The starting design is a nanobody of 122 residues, modelled against a bacterial glycine cleavage system H protein. It lies across a patch of the target's strands, with CDR2 and part of the framework on one side and CDR3 reaching toward a neighbouring helix. Every structure and binding outcome here is a computed prediction, with no measurement behind it.

The target sequence is MKYTEEHEWLRVEDDVVVVGITAHASEQLGDVVFVELPEVGTEVSKDDDAVVIESVKAASDILSPLDGEIVEVNEVLADEPGKVNEDPEGDAWFFKIKASDPSQMDDYMDEAAYKKFIG

The starting binder is QVQLQESGGGLVQAGGSLRLSCAASGSNFSTYVMGWYRQAPGKEREFVATIRSRGRTGYADSVKGRFTISRDNAKNTVYLQMNSLKPEDTAVYYCAVAERSGLLFIYEYDYWGQGTQVTVSS

The two are predicted to dock like this:
């Protein structure tokens, strides 16, 4: 499991990487009221726009952490955005990406480093 | 510190159009994340539309296809073009701003306008 400075978690499942936000990020956002997911089939580069999030008090943008292709999105989040607050590190994953350069994962934090990063 | 002034509200018949404006004071307008929220009497404030500093937009399902958010960095102004208005759109509309910072990953809406009333009659 890898973590970004943007508070994303990345979990390898078979040939794809599942991307979501941490419980820390979900708490800082507050009650999420809007999620716009990327289109399946979209080719992205690292740091391209992927997900738009609005909460009752804040805006957040999730950028793609990797180069690759978006192969699946969690469509329930568009209909029920509050699920981001209920289970951010489990059921409320945002998208799955088939990485074109898996070595990009090597630069991201493990859990211990992430816990130290957020204090 | 950012000060926001909404304008363009008023009374309009169903099916009509209004254009809301939100003038912002501040030196870093092009880096702002901006949103429109609305509140009808007896209801919670709800999201309407957002525009990011790089121009990506998002819309609540209830307004998608009818409302368009845009920004004019030369005028430090955000707009909400509201077409095909319905009585359900009646509310006070608020402009909100979050400043983008290199140290911030979540942008809190710290600055809100006073609101402008939109009333849609049948």
């Amino acid at each position: 499991m890898k973590y970004t400075e943007e508070h994303e978690w990345l979990r390898v499942e078979d040939d794809v990487v599942v991307v979501g936000i941490t419980a820390h990020a979900s708490e800082q956002l507050g009650d999420v009221v809007f999620v716009e997911l990327p289109e399946v089939g979209t080719e992205v580069s690292k740091d391209d726009d992927a997900v738009v999030i609005e909460s009752v008090k804040a805006a957040s943008d999730i950028l793609s952490p990797l180069d690759g292709e978006i192969v699946e999105v969690n469509e329930v989040l568009a209909d029920e955005p509050g699920k981001v607050n209920e289970d951010p590190e489990g059921d409320a994953w945002f998208f799955k990406i088939k990485a074109s350069d898996p070595s990009q994962m090597d630069d991201y934090m493990d859990e211990a480093a992430y816990k130290k990063f957020i204090g | 510190q950012v000060q926001l002034q909404e304008s363009g509200g008023g009374l309009v018949q169903a099916g009509g159009s209004l254009r809301l404006s939100c003038a912002a004071s501040g030196s870093n307008f092009s880096t702002y994340v901006m949103g429109w929220y609305r509140q009808a009497p007896g209801k919670e404030r709800e999201f309407v539309a957002t525009i990011r500093s790089r121009g990506r937009t998002g819309y609540a399902d209830s307004v998608k296809g009818r409302f368009t958010i845009s920004r004019d960095n030369a005028k430090n102004t955000v707009y909400l073009q509201m077409n095909s208005l319905k009585p359900e759109d009646t509310a006070v509309y608020y402009c909100a701003v979050a400043e983008r910072s290199g140290l911030l990953f979540i942008y809190e809406y710290d600055y809100w306008g006073q609101g402008t009333q939109v009333t849609v009659s049948s």

Numbering runs sequentially along each chain and follows no antibody scheme. The binder's Tyr37, Thr50 and Tyr109 hydrogen-bond to the target's Glu54, while its Phe47 rests on the target's Val33, Phe34 and Glu54. Each candidate is built from the baseline, the best design so far.

In CDR2, Arg52 forms salt bridges with the target's Glu54 and Asp61 and bonds to nearby backbone, while Arg56 touches the target's Ala50 and Val52. Does changing arginine 52 to asparagine and arginine 56 to tyrosine give the target a stronger partner? No, the prediction is a far weaker one, with no reliable pose. Both positive charges leave an acidic surface together, so neither edit can be singled out.

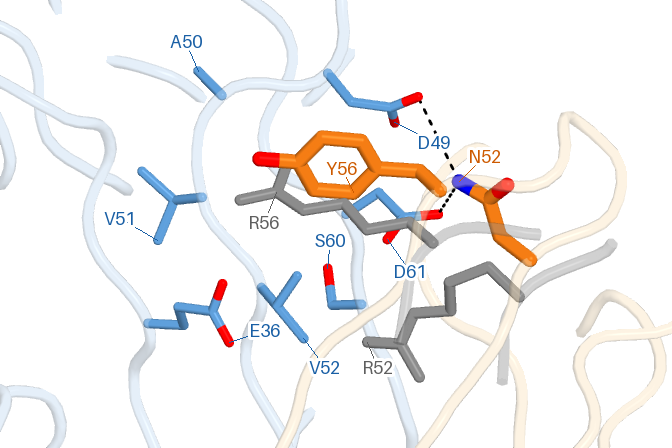
Arginine 52 to asparagine and arginine 56 to tyrosine near the target's Val52 and Asp61, with old side chains gray, new ones orange and target residues blue. Dashes in these pictures mark polar contacts in a single prediction; the description keeps to bonds found in a majority of the models.

Ile106 in CDR3 leans on Gln28 and Leu29 of the target's helix. How would binding shift with isoleucine 106 to glycine? It is predicted to weaken sharply, and the binder's placement becomes uncertain. Glycine probably leaves that greasy spot uncovered and loosens the loop.

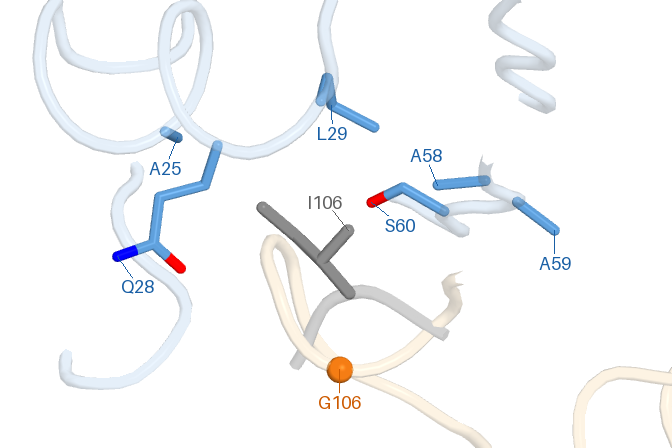
Isoleucine 106 to glycine, overlaid on the baseline's pose beside the target's Gln28 and Leu29.

At that same helix contact, does isoleucine 106 to leucine give better affinity? No, predicted affinity is about equal, and the baseline stays. Leucine keeps both partners and adds the target's Ala58, although the binder's Glu108 loses its salt bridge to the target's Lys57. Hydrophobic bulk seems to matter more than exact branching.

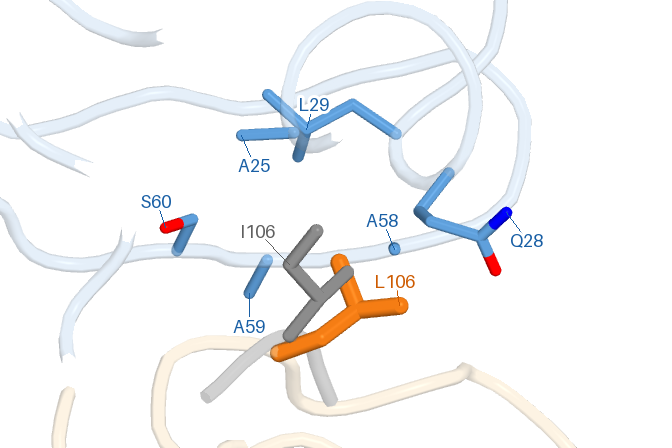
Isoleucine 106 to leucine beside the target's Gln28, Leu29 and Ala58.

Back at the residue bridging the target's Glu54 and Asp61, what happens with arginine 52 to asparagine alone? Modelled binding gets much weaker, without a dependable pose. This edit is damaging by itself, perhaps because asparagine is too short to span the patch.

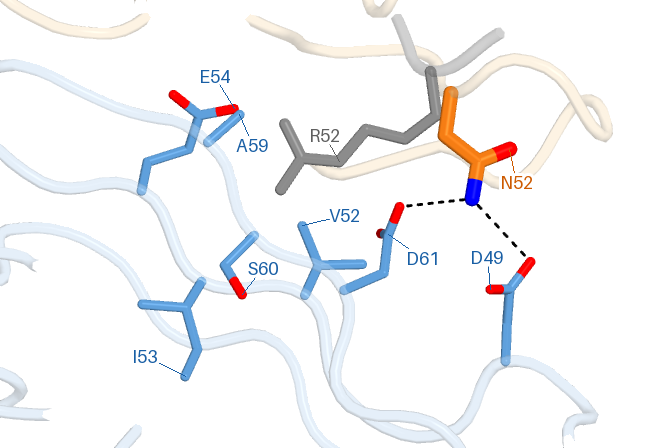
Arginine 52 to asparagine near the target's Glu54, Ser60 and Asp61.

The binder's Arg54 only grazes the target's Asp49, and Arg56 sits on the target's Val52. Would arginine 54 to tyrosine with arginine 56 to tryptophan make a stronger partner? No, the model sees an equivalent one, so neither edit is kept. Tyr54 meets the target's Asp49 and Asp61, and Trp56 covers its Phe34, Glu36 and Val52. The added packing may simply offset the lost charges.

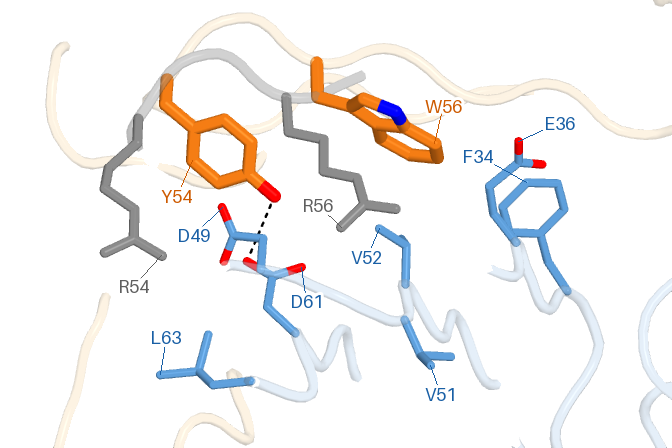
Arginine 54 to tyrosine and arginine 56 to tryptophan among the target's Phe34, Asp49, Val52 and Asp61.

The binder's Tyr59 brushes the target's Phe34, while Tyr109 bonds to the target's Glu54 and lies along its Lys57, Ala58 and Ala59. How would binding respond to tyrosine 59 to histidine plus tyrosine 109 to phenylalanine? It would likely weaken a great deal, and no trustworthy pose emerges. The missing hydroxyl at 109 is one suspect, but the histidine could also be responsible.

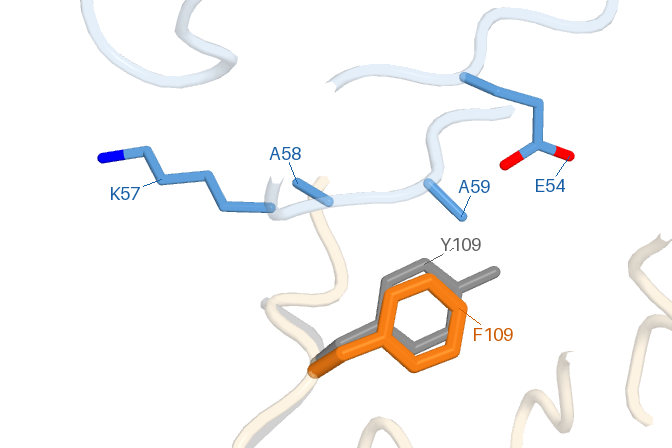
Tyrosine 109 to phenylalanine beside the target's Glu54 and Lys57 to Ala59.

Tyr107 pairs backbone to backbone with the target's Ala59, close to the acids held by Arg52. Does arginine 52 to methionine with tyrosine 107 to leucine raise affinity? No, predicted affinity is far poorer and the pose is uncertain. Flexible, nonpolar replacements may give up a charge and a ring for little in return, though their effects cannot be separated.

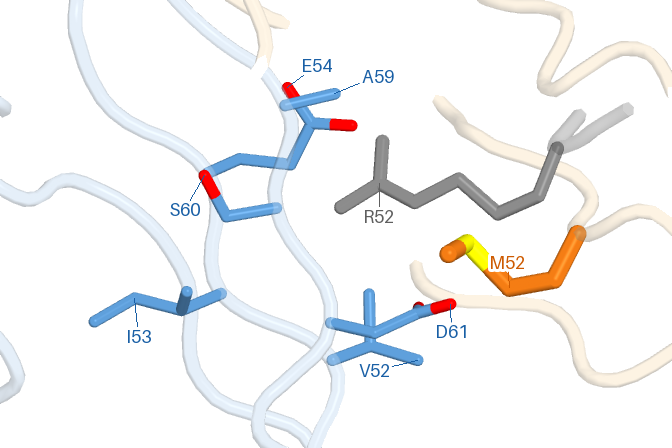
Arginine 52 to methionine near the target's Val52, Glu54 and Asp61.

Phe105 rests on the target's Glu6 and His7, and Arg52 still holds the target's Glu54 and Asp61. What happens with arginine 52 to phenylalanine and phenylalanine 105 to arginine? Predicted binding improves greatly, and this candidate becomes the baseline. Phe52 covers the target's Val52, Ala59, Ser60 and Asp61. Arg105 takes up a salt bridge to that Asp61, bonds with the target's Ser60 and packs against its Glu6 and Leu63. The binder's Tyr37 and Tyr109 lose their bonds to the target's Glu54. The pair plausibly works by putting a ring on the strand surface while supplying the charge from another direction.

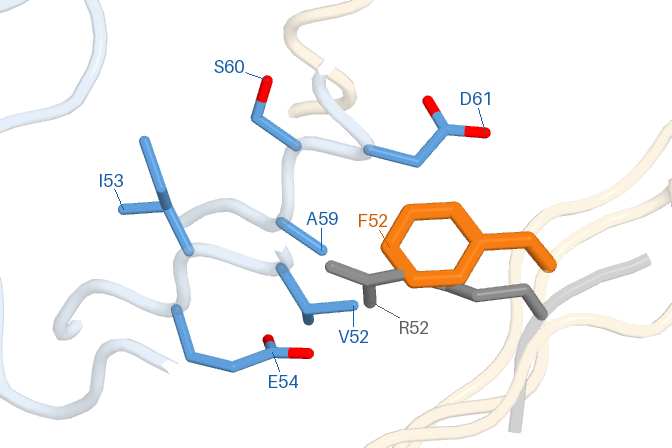
Arginine 52 to phenylalanine over the target's Val52, Ala59, Ser60 and Asp61.

In CDR3, Leu104 touches the target's Glu6, and Glu108 pairs with its Lys57. Do leucine 104 to valine and glutamate 108 to isoleucine make a stronger partner? Yes, a stronger one in the model, and both edits carry forward. Val104 meets the target's His7, while Ile108 makes only glancing contact. The contacts don't explain the gain, though shedding a negative charge near an acidic target could help.

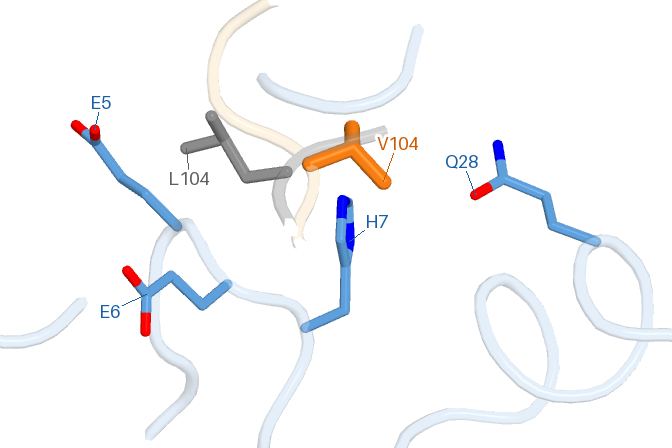
Leucine 104 to valine beside the target's Glu6 and His7.

Phe52 covers the strand patch, and Arg105 now bridges to the target's Glu6 and Asp61. How would binding shift with phenylalanine 52 to asparagine and arginine 105 to glutamate? It would probably weaken sharply. Asn52 hydrogen-bonds to the target's Asp49 and Asp61 but loses the ring's packing, and Glu105 puts a negative charge beside that same Asp61. Lost coverage and repulsion may both contribute.

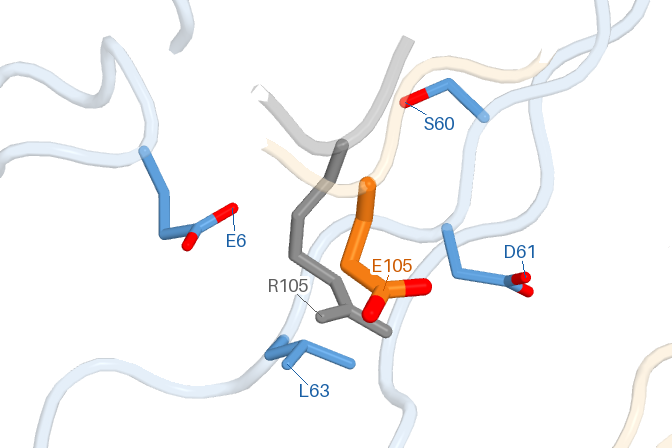
Arginine 105 to glutamate near the target's Glu6, Asp61 and Leu63.

With Arg105 left in place, does replacing the ring on the target's Val52, phenylalanine 52 to arginine, give better affinity? No, predicted affinity is poorer. Arg52 recovers its original salt bridges, but the binder's Arg54 and Arg105 lose theirs to the target's Asp61. The arginines appear to compete for one acid, so the ring earns its place in this setting.

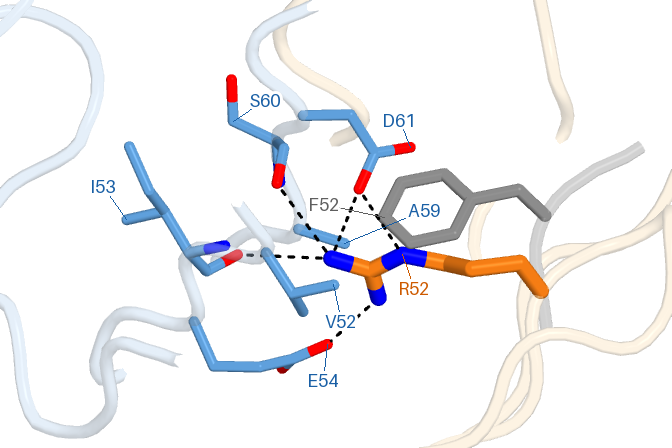
Phenylalanine 52 to arginine near the target's Glu54, Ser60 and Asp61.

The binder's Tyr59 still makes only slight contact with the target's Phe34. What happens with tyrosine 59 to valine? Modelled binding improves, and Val59 joins the baseline. Valine is just as marginal a contact, so the interface offers no clear explanation.

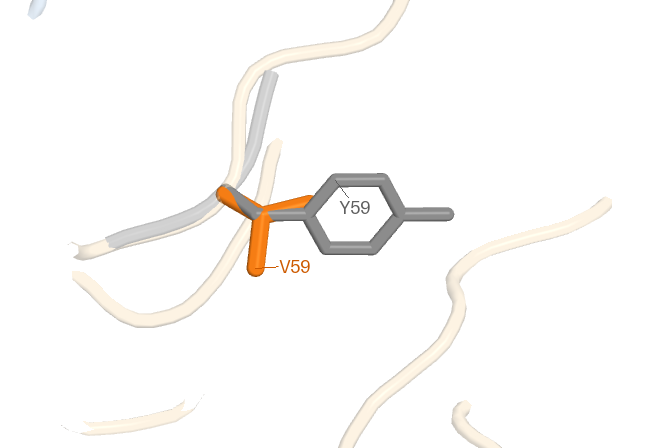
Tyrosine 59 to valine, with no target residue close enough to be drawn.

Phe52 and Tyr109 between them cover the target's Val52 and its stretch from Lys57 to Asp61. Would phenylalanine 52 to threonine with tyrosine 109 to proline make a stronger partner? No, a far weaker one is predicted, with no settled pose. Both rings disappear, and proline lacks the backbone NH used in strand pairing, so either edit could be the cause.

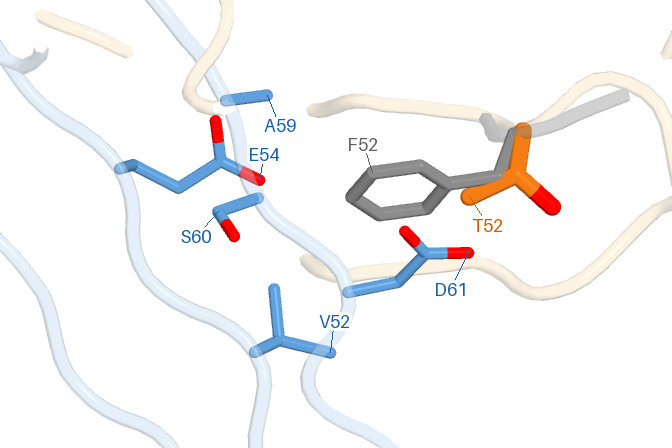
Phenylalanine 52 to threonine, overlaid on the baseline's pose near the target's Val52, Ala59 and Asp61.

Ile106 now nestles against the target's Ala25, Gln28 and Leu29, while Tyr109 follows its Lys57 to Ala59. How would binding change with isoleucine 106 to aspartate and tyrosine 109 to glutamate? It is expected to weaken greatly, and the model cannot place the binder reliably. Acids are probably poor substitutes for packing residues on an already acidic target.

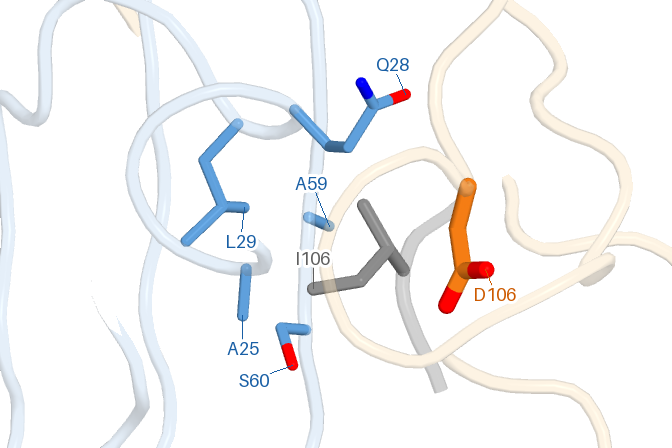
Isoleucine 106 to aspartate, overlaid on the baseline's pose beside the target's Ala25, Gln28 and Leu29.

Arg56 lies against the target's Asp49 and Val52, and Tyr107 keeps its backbone bond to the target's Ala59. Does arginine 56 to phenylalanine with tyrosine 107 to glycine improve affinity? No, computed affinity is far poorer and the pose is unresolved. Since a ring at 56 was tolerated in an earlier pairing, a loop loosened by glycine is the likelier, though unproven, cause.

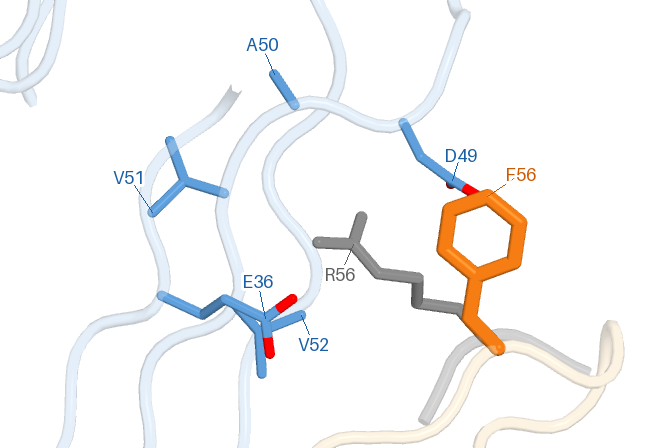
Arginine 56 to phenylalanine, overlaid on the baseline's pose near the target's Asp49 and Val52.

Phe52 and Arg105 both meet the target's Asp61, by packing and by charge respectively. What happens with phenylalanine 52 to tyrosine and arginine 105 to leucine? Predicted binding gets much weaker. Tyr52 keeps the packing and adds hydrogen bonds to the target's Glu54 and Ser60. Leu105 still touches the target's Glu6 and Leu63 but cannot form the salt bridge. That loss is a plausible cause, although burying the new hydroxyl may also carry a cost.

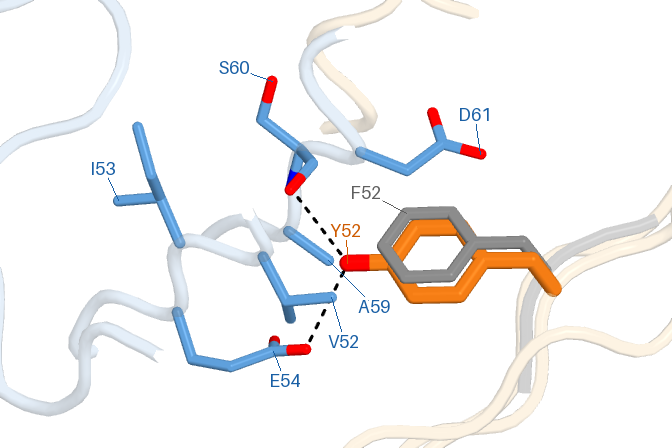
Phenylalanine 52 to tyrosine over the target's Val52, Glu54, Ser60 and Asp61.

Tyr107 holds the target's Ala59 through its backbone alone. Does tyrosine 107 to arginine make a stronger partner? No, the prediction is a weaker one. The backbone bond survives, but arginine finds no salt bridge. The contacts say little about why, though a ring may support the loop better.

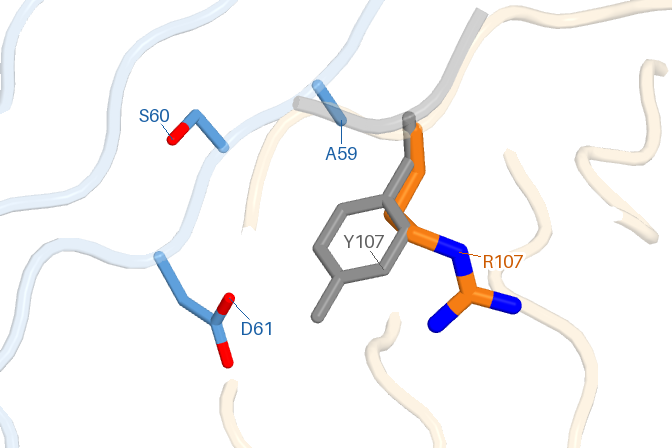
Tyrosine 107 to arginine beside the target's Ala59, Ser60 and Asp61.

At that same backbone contact, how would binding shift with tyrosine 107 to histidine? It would probably not shift, so tyrosine stays. His107 keeps the bond, packs against the target's Ala59 and hydrogen-bonds to its Asp61, while the binder's Leu103 and Arg105 lose some packing. The gains and losses may cancel.

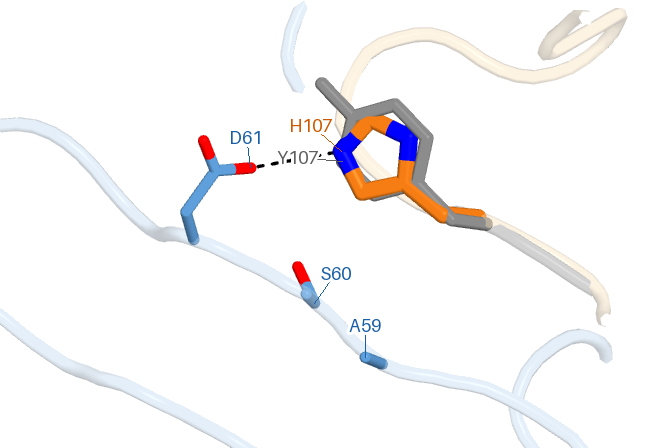
Tyrosine 107 to histidine beside the target's Ala59, Ser60 and Asp61.

The best design overall carries Phe52, Val59, Val104, Arg105 and Ile108. It has a confidently modelled interface and is predicted to bind far better than the start.

Its sequence is QVQLQESGGGLVQAGGSLRLSCAASGSNFSTYVMGWYRQAPGKEREFVATIFSRGRTGVADSVKGRFTISRDNAKNTVYLQMNSLKPEDTAVYYCAVAERSGLVRIYIYDYWGQGTQVTVSS

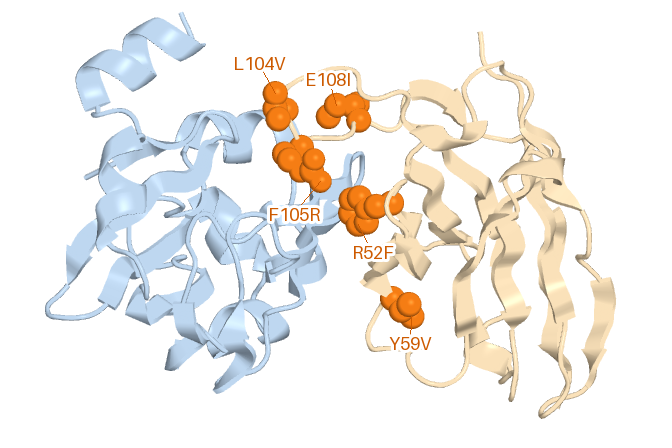
The final complex, with the target pale blue, the binder pale orange and side chains that differ from the start as orange spheres.

For this target, the predictions favor phenylalanine at binder position 52, covering the target's Val52 and Ala59 to Asp61, together with arginine at 105 to engage that Asp61. Position 106 wants isoleucine or leucine against the target's helix. Positions 107 and 109 pair with the target's backbone, with tyrosine or histidine suiting 107 and tyrosine the safest choice at 109, which was never edited alone. The binder's Tyr37, Phe47 and Thr50 provide untested supporting contacts, while 54 and 56 tolerated a joint change from arginines to aromatics. Valine at 59 and the pairing of Val104 with Ile108 help for less obvious reasons.

The predictions argue against short polar residues at 52, glycine or new acids at the CDR3 contacts, and crowding another arginine onto the target's Asp61. They favor well-covered nonpolar patches and a well-placed positive charge over simply adding hydrogen bonds.